The target is a DUF3224 domain-containing protein from Actinomycetes, and the sequence used here may represent a single domain of it. Its binding site is formed mostly by strands, with a small contribution from loops.

Target sequence: MTDDAPFIAPFEIIGWEQSSYGDEGERSELARVTVTKVFTGDIEGESAAELLMASNPVGAGYVASELFTGVIGGRAGSLVIQHGGLAEGDDGHSFGSIVPGSGTGALAGARGEAIYANNEEGHTLTLTLRFVDEG

The binder is a 120-residue nanobody (VHH) that starts as: QVQLQESGGGLVQAGGSLRLSCAASGSNLKIVLMGWYRQAPGKQRELVAAITKRRRTKYANSVKGRFTISRDNAANTVYLQMNSLKPEDTAVYYCNVIIYKSRTIDIPYWGQGTQVTVSS

The two are predicted to dock like this:
């Protein structure tokens, strides 16, 4: 077992392409969204995420499947992160993990947890990365 | 709540210009992305242009070189300068803002739309 230090990197949302999939009059607005992102720092690259979102006057939630391509801690490759979040007022919860076996190139064997978060300075990804031998 | 006030649409001859603006108002606005979308009759809504808080831009291929998006971060206002307009640009144009809602959720807000009609 090795100690895993998190990578923390800012990103910007550079694209938001949305369509509705819910019926008019539903309690929650339902949307399918493609989000594109640019990462700078120790995670450097671009990603595209497919989201399913729900929102209503009380709260909101999403699930996402995201393909990242770039360099993480000097390791070039790609990987898939599946993540989501829920919010009610100012309270919120999020979760995310690297899809096992999705790493390519120098990211082959990557595993870990991913937390997407917002703060006053913008969006960040915190990625706890470890590697396994896939054979 | 978030309110979006769009202006600048109308009827124009081909080759002409229009400037759209959209001001966002409300309490505690944390706007991460502003943009313009359009929807022509019988078509799906499509991205026209988007601009980040740090002024990175994205344009649809059909408008590159003719349209320019800009934003005034202090006024929470986004602009779309539309030059060399073509009849194919005829559509309802929607302002879009993406707002940080919580630590984990961004929420889109949409304007009511403004009609742009380009006559040949």
């Amino acid at each position: 077992m090795t100690d895993d230090a998190p990578f923390i990197a800012p990103f910007e949302i550079i694209g938001w392409e949305q369509s509705s999939y819910g019926d008019e009059g539903e309690r929650s607005e339902l949307a399918r969204v493609t989000v594109t992102k640019v990462f700078t720092g120790d995670i450097e690259g671009e990603s595209a995420a497919e989201l399913l979102m729900a929102s209503n006057p009380v709260g909101a939630g999403y699930v996402a499947s995201e393909l990242f391509t770039g360099v993480i801690g000097g390791r070039a490759g790609s990987l898939v992160i599946q993540h989501g979040g829920l919010a009610e007022g100012d309270d919120g919860h999020s979760f995310g993990s690297i899809v096992p076996g999705s790493g390519t190139g120098a990211l082959a064997g990557a595993r870990g947890e991913a937390i997407y978060a917002n703060n006053e300075e913008g969006h960040t990804l915190t990625l706890t990365l470890r590697f396994v031998d896939e054979g | 709540q978030v309110q979006l006030q769009e202006s600048g649409g109308g009827l124009v001859q081909a080759g002409g210009s229009l400037r759209l603006s959209c001001a966002a108002s409300g309490s505690n606005l944390k706007i991460v992305l502003m943009g313009w979308y359009r929807q022509a009759p019988g078509k799906q809504r499509e991205l026209v242009a988007a601009i980040t808080k740090r002024r990175r831009t994205k344009y649809a291929n059909s408008v590159k070189g003719r349209f320019t998006i800009s934003r005034d971060n202090a006024a929470n206002t986004v602009y779309l300068q539309m030059n060399s307009l073509k009849p194919e640009d005829t559509a309802v144009y929607y302002c879009n803002v993406i707002i940080y809602k919580s630590r984990t959720i961004d929420i889109p807000y949409w304007g009511q739309g403004t009609q742009v009609t380009v006559s040949s």

In the starting model, the binder's CDR1, CDR2 and framework residue Y37 meet the target strand running from E12 to E17. CDR3 reaches target W16, N118 and H123, along with a patch around A60, Y62 and A87. All structures here, and every gain or loss in binding, are computed predictions that no measurement has checked. Each step modifies the parent sequence, meaning the best design so far, and substitutions always refer to the binder.

## Step 1: L33S + P108N

L33S in CDR1 with P108N in CDR3 is expected to reduce affinity. Binder L33 lies across target I13, I14 and G15, whereas serine offers only a hydrogen bond to the I13 backbone. Binder N108 stays against target W16 and hydrogen-bonds to it, but the salt bridge from binder R56 to target E12 disappears. The new polar contacts apparently do not repay those losses.

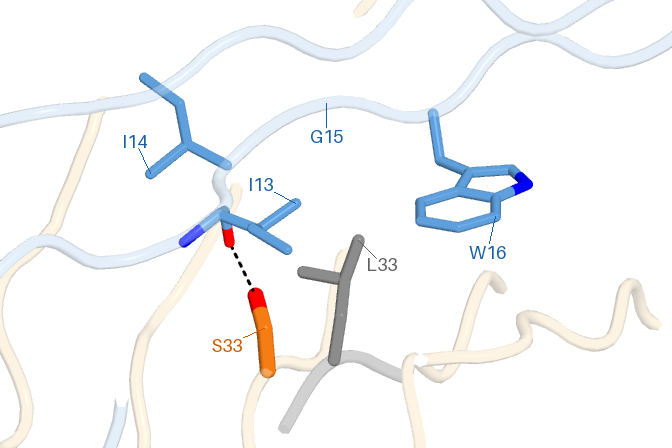
L33S beside target I13, I14, G15 and W16, with the old side chain in gray, the new one in orange and target residues in blue. Each close-up shows one of several predicted models, with close polar atoms joined by dashes; only those that persist from model to model count as bonds in the text.

## Step 2: S102W + D106T

The CDR3 pair S102W + D106T is expected to hurt. In the parent sequence, the S102 backbone hydrogen-bonds to target N118, while binder D106 bonds to target N118 and H123 and rests against W16. The variant cannot be placed reliably on the target, so it is unclear whether the bulky tryptophan or the missing carboxylate matters more.

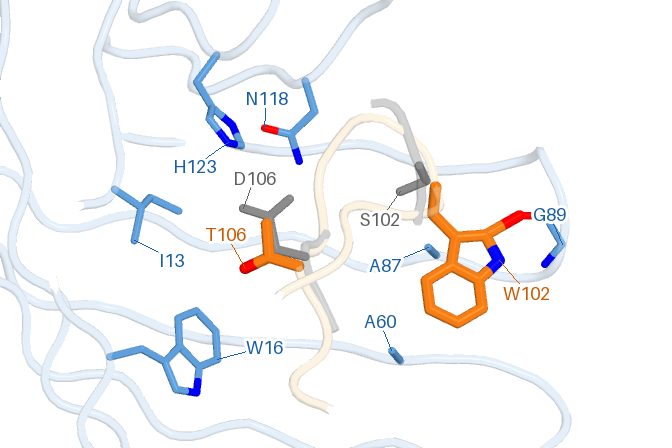
S102W + D106T with target W16, A87, G89, N118 and H123.

## Step 3: T52I + D106G

Combining T52I in CDR2 with D106G in CDR3 is predicted to destabilize the complex severely. Binder T52 originally touches target I14, but there is no dependable model of the new contacts. Glycine removes the side chain that reaches target N118 and H123 and may also loosen the loop, although T52I could share the blame.

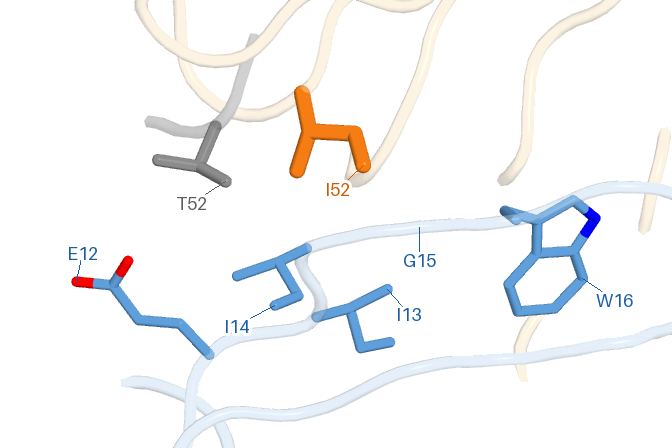
T52I alongside the target strand from E12 to W16.

## Step 4: R54G

R54G in CDR2 is expected to leave affinity about the same. The arginine leans on target E12, and glycine engages that residue through a backbone hydrogen bond. The long charged side chain therefore seems dispensable, but with no clear gain the substitution is not kept.

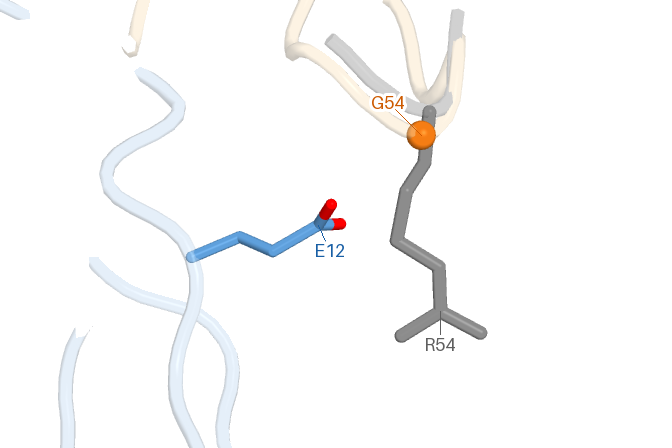
R54G next to target E12.

## Step 5: I107V

No appreciable change in binding is predicted for I107V in CDR3. Isoleucine only grazes target A60, and valine has no persistent partner. Trimming a carbon from such a peripheral residue probably costs little, and the parent sequence stays as it is.

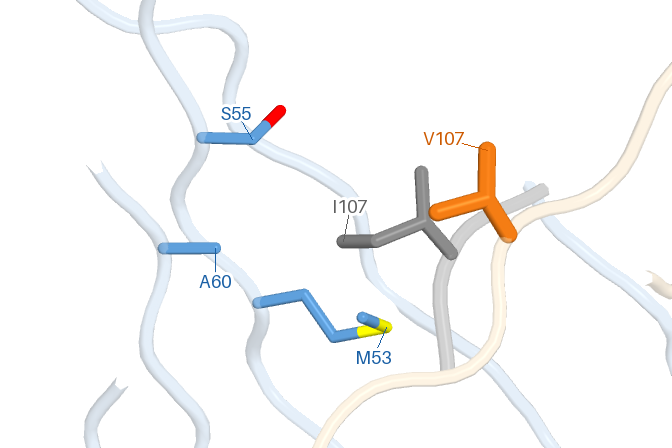
I107V with target M53, S55 and A60.

## Step 6: L33Y + T52S + I98A + I105T

Spanning all three CDRs, L33Y + T52S + I98A + I105T is expected to reduce affinity sharply. Beforehand, binder L33 and T52 cover target I14, binder I98 meets target W16, and binder I105 sits on target A60, G61, Y62 and A87. Shrinking both isoleucines plausibly sacrifices hydrophobic contact, but without a trustworthy bound model no single cause can be identified.

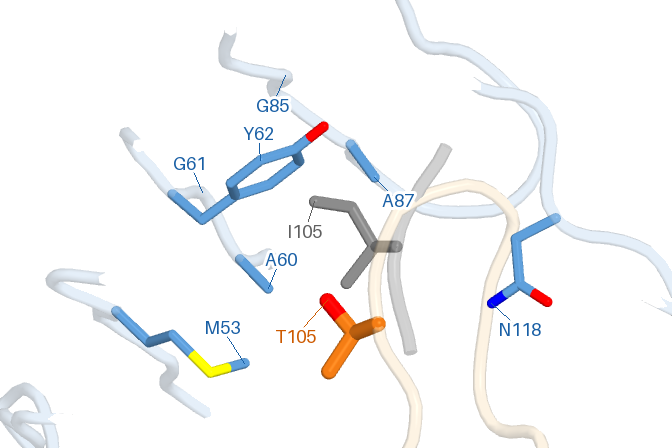
I105T among target A60, G61, Y62 and A87.

## Step 7: P108H

On its own, P108H in CDR3 is expected to hurt badly. Proline rests against target W16, a common pairing of a small nonpolar ring with an aromatic one. Histidine may fit poorly there or alter the loop's shape, though the variant's position on the target is too uncertain to tell.

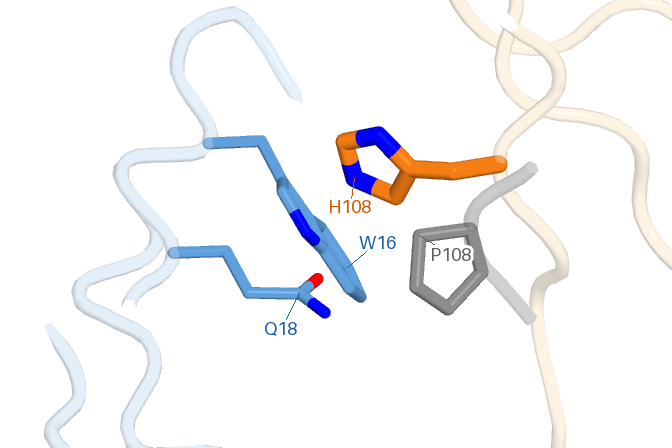
P108H near target W16 and Q18.

## Step 8: K58R

The conservative CDR2 substitution K58R is predicted to be roughly neutral. Lysine's salt bridge with target E17 gives way to a hydrogen bond from arginine to target T36. This looks like an even exchange of polar contacts, and the parent sequence keeps its lysine.

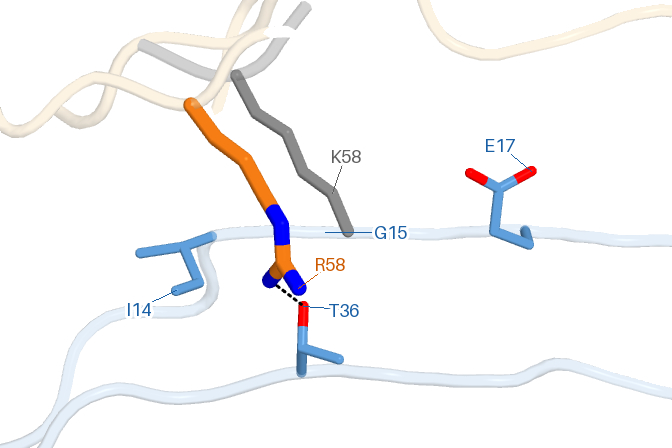
K58R with target I14, G15, E17 and T36.

## Step 9: Y100R + D106Q

Together, Y100R + D106Q in CDR3 is expected neither to help nor to hurt. Arginine preserves tyrosine's contact with target N118, bonds to its backbone and reaches N119. Glutamine stays on target W16 but gives up aspartate's hydrogen bonds to N118 and H123.

Elsewhere, binder S102 loses its bond to target N118, while binder Y37 and P108 pick up target E17 and Q18, respectively. Gains and losses seem to cancel, and the starting design remains the parent sequence.

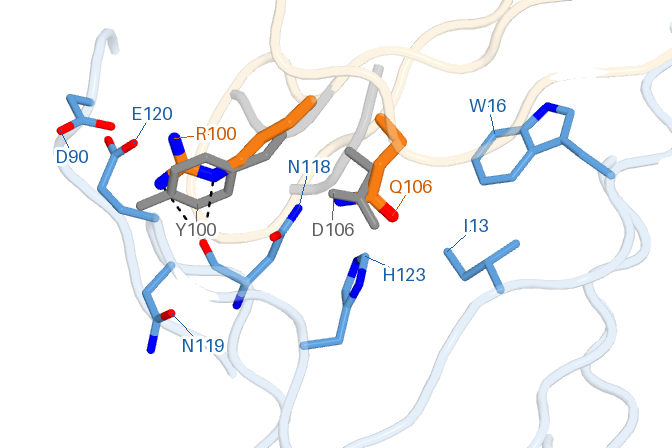
Y100R + D106Q with target W16, N118, N119 and H123.

## Step 10: L33F

L33F in CDR1 is expected to enhance affinity, and it enters the parent sequence. Phenylalanine covers target I13, I14 and G15 just as leucine does, perhaps with a broader nonpolar face. The benefit may also be indirect: binder K53 and Y100 gain hydrogen bonds to the backbones of target E120 and N118, respectively, although binder D106 leaves target W16.

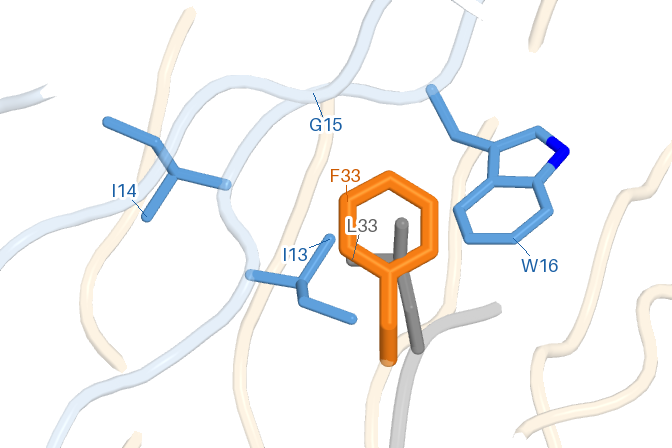
L33F beside target I13, I14, G15 and W16.

## Step 11: N96R + K101E

Introducing N96R + K101E into CDR3 is predicted to destabilize the complex. Binder N96 has no lasting target contact, and arginine merely brushes target W16 and Q18. Binder position 101 skims target D90 in both versions, so reversing its charge could create repulsion. These marginal contacts explain the result only weakly, especially as binder D106 regains target W16.

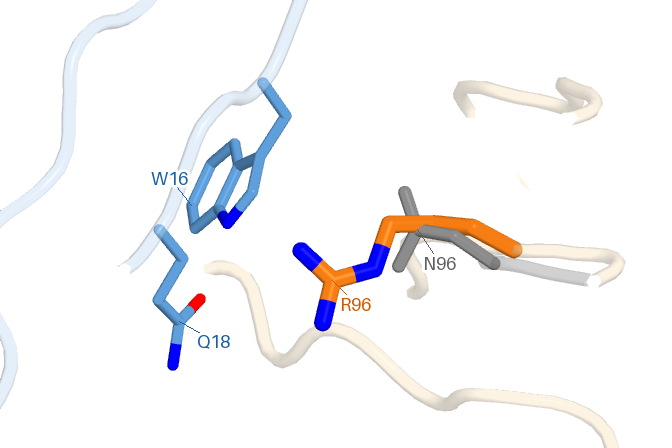
N96R near target W16 and Q18.

## Step 12: R103S + D106L

The CDR3 substitutions R103S + D106L are expected to help, and both are carried forward. Serine retains arginine's main-chain hydrogen bond with the backbone of target N118. Leucine abandons aspartate's bonds to target N118 and H123 and settles against I13 and W16.

Around it, binder F33 reaches target W16, binder R56 meets target I14, and binder Y100 switches its hydrogen bond from target N118 to H123. Binder K53 loses its bond to target E120. Replacing a charge with a hydrocarbon beside nonpolar residues is a plausible source of the gain, but D106L is not tested alone.

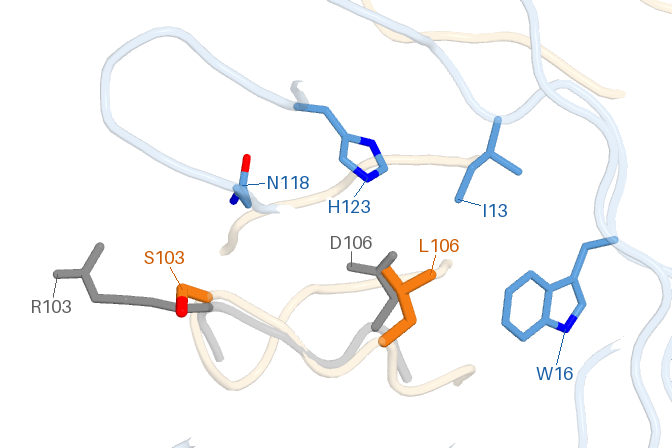
R103S + D106L with target I13, W16, N118 and H123.

## Step 13: Y100R

Made alone in this parent sequence, Y100R is expected to reduce affinity greatly. Tyrosine lies against target N118 and H123 and hydrogen-bonds to the histidine. Arginine instead contacts N118 and N119, bonding to the N118 backbone, and binder R56 comes off target I14. Losing the H123 interaction may be costly in this setting, despite added contacts from binder T104, I105 and L106.

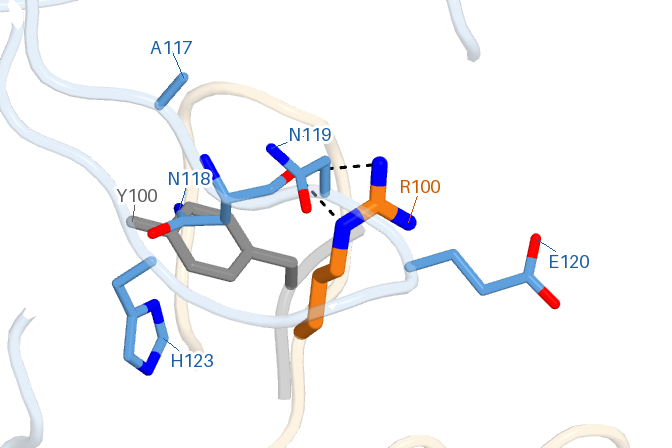
Y100R with target N118, N119, E120 and H123.

## Step 14: I105V + L106Y

Changing adjacent CDR3 residues with I105V + L106Y is expected to hurt. Isoleucine spans target Y62, G85, L86 and A87, whereas valine reaches only A60 and A87. Tyrosine keeps leucine's contacts with target I13 and W16, adds H123 and bonds to N118. However, binder Y100 loses its bond to target H123, and binder R56 leaves target I14. Reduced coverage by valine, or displacement of neighbors by the larger ring, could be responsible.

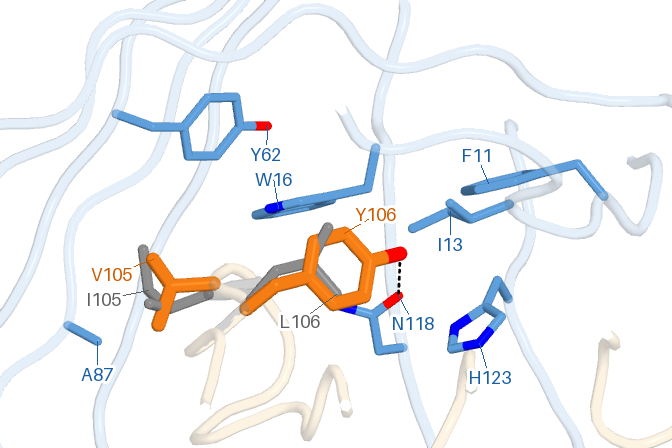
I105V + L106Y among target I13, W16, Y62, A87, N118 and H123.

## Step 15: K30V + F33L + Y100R + T104V

Across CDR1 and CDR3, K30V + F33L + Y100R + T104V is predicted to stabilize the complex, giving a new parent sequence. Binder T104 touches target S94, but the similarly sized, nonpolar valine lies on A60, Y62 and G85 to A87. Binder V30 meets target E120, where lysine only grazed N118. The restored leucine covers less of the target strand, just I14 and G15.

Binder R100 leaves target H123 and bonds to both the backbone and side chain of N118, while binder S103 loses its link between backbones there. Binder Y37 moves its hydrogen bond from target W16 to E17. Since Y100R alone is expected to hurt and F33L undoes an earlier gain, the valines may compensate or reposition the loops, but their contributions cannot be separated.

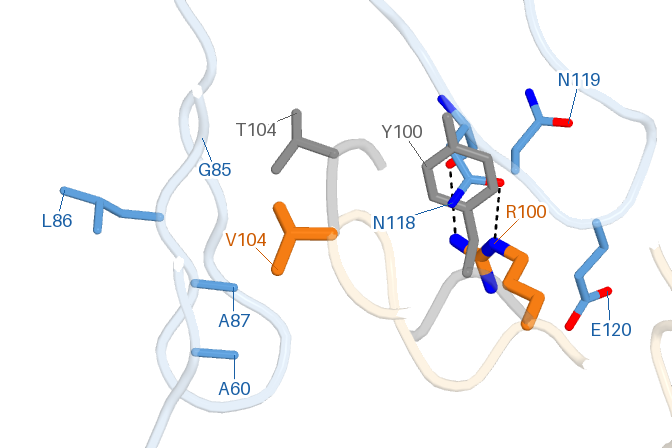
Y100R + T104V with target A60, G85, L86, A87, N118 and N119.

## Step 16: V32P + P108Q

V32P in CDR1 plus P108Q in CDR3 is expected to enhance affinity, and both are retained. Binder P32 keeps valine's contact with target H123 but not I13. Binder P108 by now touches only target Q18, whereas glutamine spans W16 and Q18.

Binder Y37 and K53 recover their bonds to the backbones of target W16 and E120, and binder R56 returns to target I14, although binder R100 and V104 give up some contact. A stiffer CDR1 and glutamine's longer reach could each contribute.

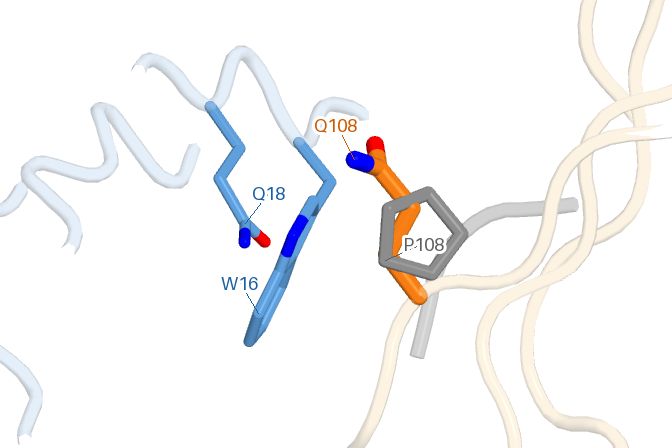
P108Q beside target W16 and Q18.

## Step 17: T52Q + Q108N

T52Q in CDR2 with Q108N in CDR3 is predicted to destabilize the complex strongly. Threonine hydrogen-bonds to target E12, while the longer glutamine bonds to the I13 backbone instead. Binder R54 also loses target E12, and binder R56 loses target I14. Asparagine still touches target W16 and Q18, so the contacts point toward a disturbed CDR2 without clearing Q108N.

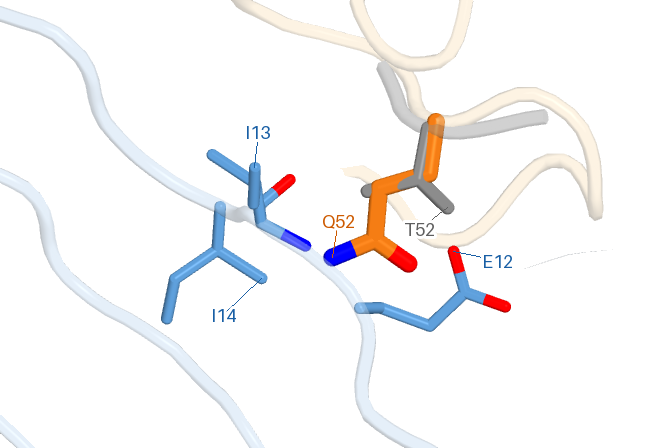
T52Q with target E12, I13 and I14.

## Step 18: S102T + L106Y

In CDR3, S102T + L106Y is expected to reduce affinity. Binder position 102 stays at the fringe of the interface. Tyrosine keeps leucine's contacts with target W16 and H123, exchanges N118 for I13 and bonds to H123. Despite some gains nearby, binder S103 loses its link to the target N118 backbone, and binder R56 and V104 leave target I14 and G92. As in step 14, the ring may be accommodated at its neighbors' expense.

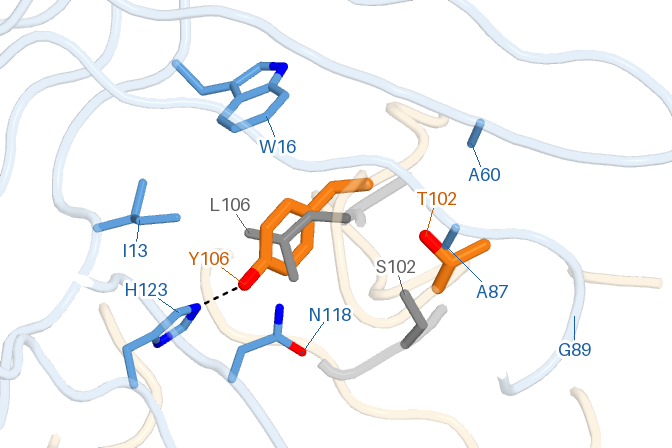
S102T + L106Y with target I13, W16, A87, N118 and H123.

## The resulting design

The best design overall comes from step 16, and its modelled interface is confident. Relative to the start it carries K30V + V32P + Y100R + R103S + T104V + D106L + P108Q, which together are expected to enhance affinity greatly.

Final sequence: QVQLQESGGGLVQAGGSLRLSCAASGSNLVIPLMGWYRQAPGKQRELVAAITKRRRTKYANSVKGRFTISRDNAANTVYLQMNSLKPEDTAVYYCNVIIRKSSVILIQYWGQGTQVTVSS

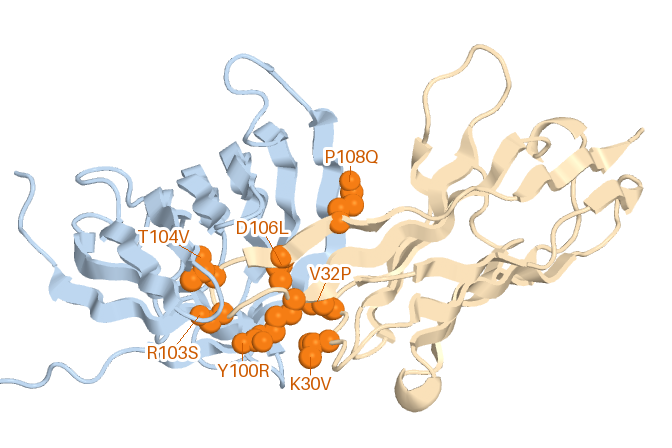
The whole final complex, with the target in pale blue, the binder in pale orange and side chains that differ from the start as orange spheres.

## What this target wants

The predictions favor a nonpolar, aliphatic stretch in CDR3. Binder V104 and I105 cover the target patch around A60, Y62 and L86, and binder L106 sits against target W16, N118 and H123. Binder I98 and Q108 add to the coverage of that tryptophan. Polar anchoring comes from binder R100 and the S103 backbone at target N118, and from framework Y37 at target W16 and E17. Arginine at binder position 100 depends on its surroundings and should not be assumed to transfer alone.

Along target I13 to G15, the models favor leucine or phenylalanine at binder position 33, with phenylalanine ahead in the only direct comparison. Target E12 pairs with the binder's small, polar T52 and positively charged R56, while binder positions 54, 58 and 107 tolerate the substitutions tried.

The predictions argue against histidine at binder position 108. With less certainty, because these appear only in combinations, they also disfavor asparagine at 108, serine or tyrosine at 33, glycine, threonine or tyrosine at 106, smaller residues at 98 and 105, and replacing T52. A new hydrogen bond is not enough by itself to improve predicted affinity, so check which existing contacts are lost in making it.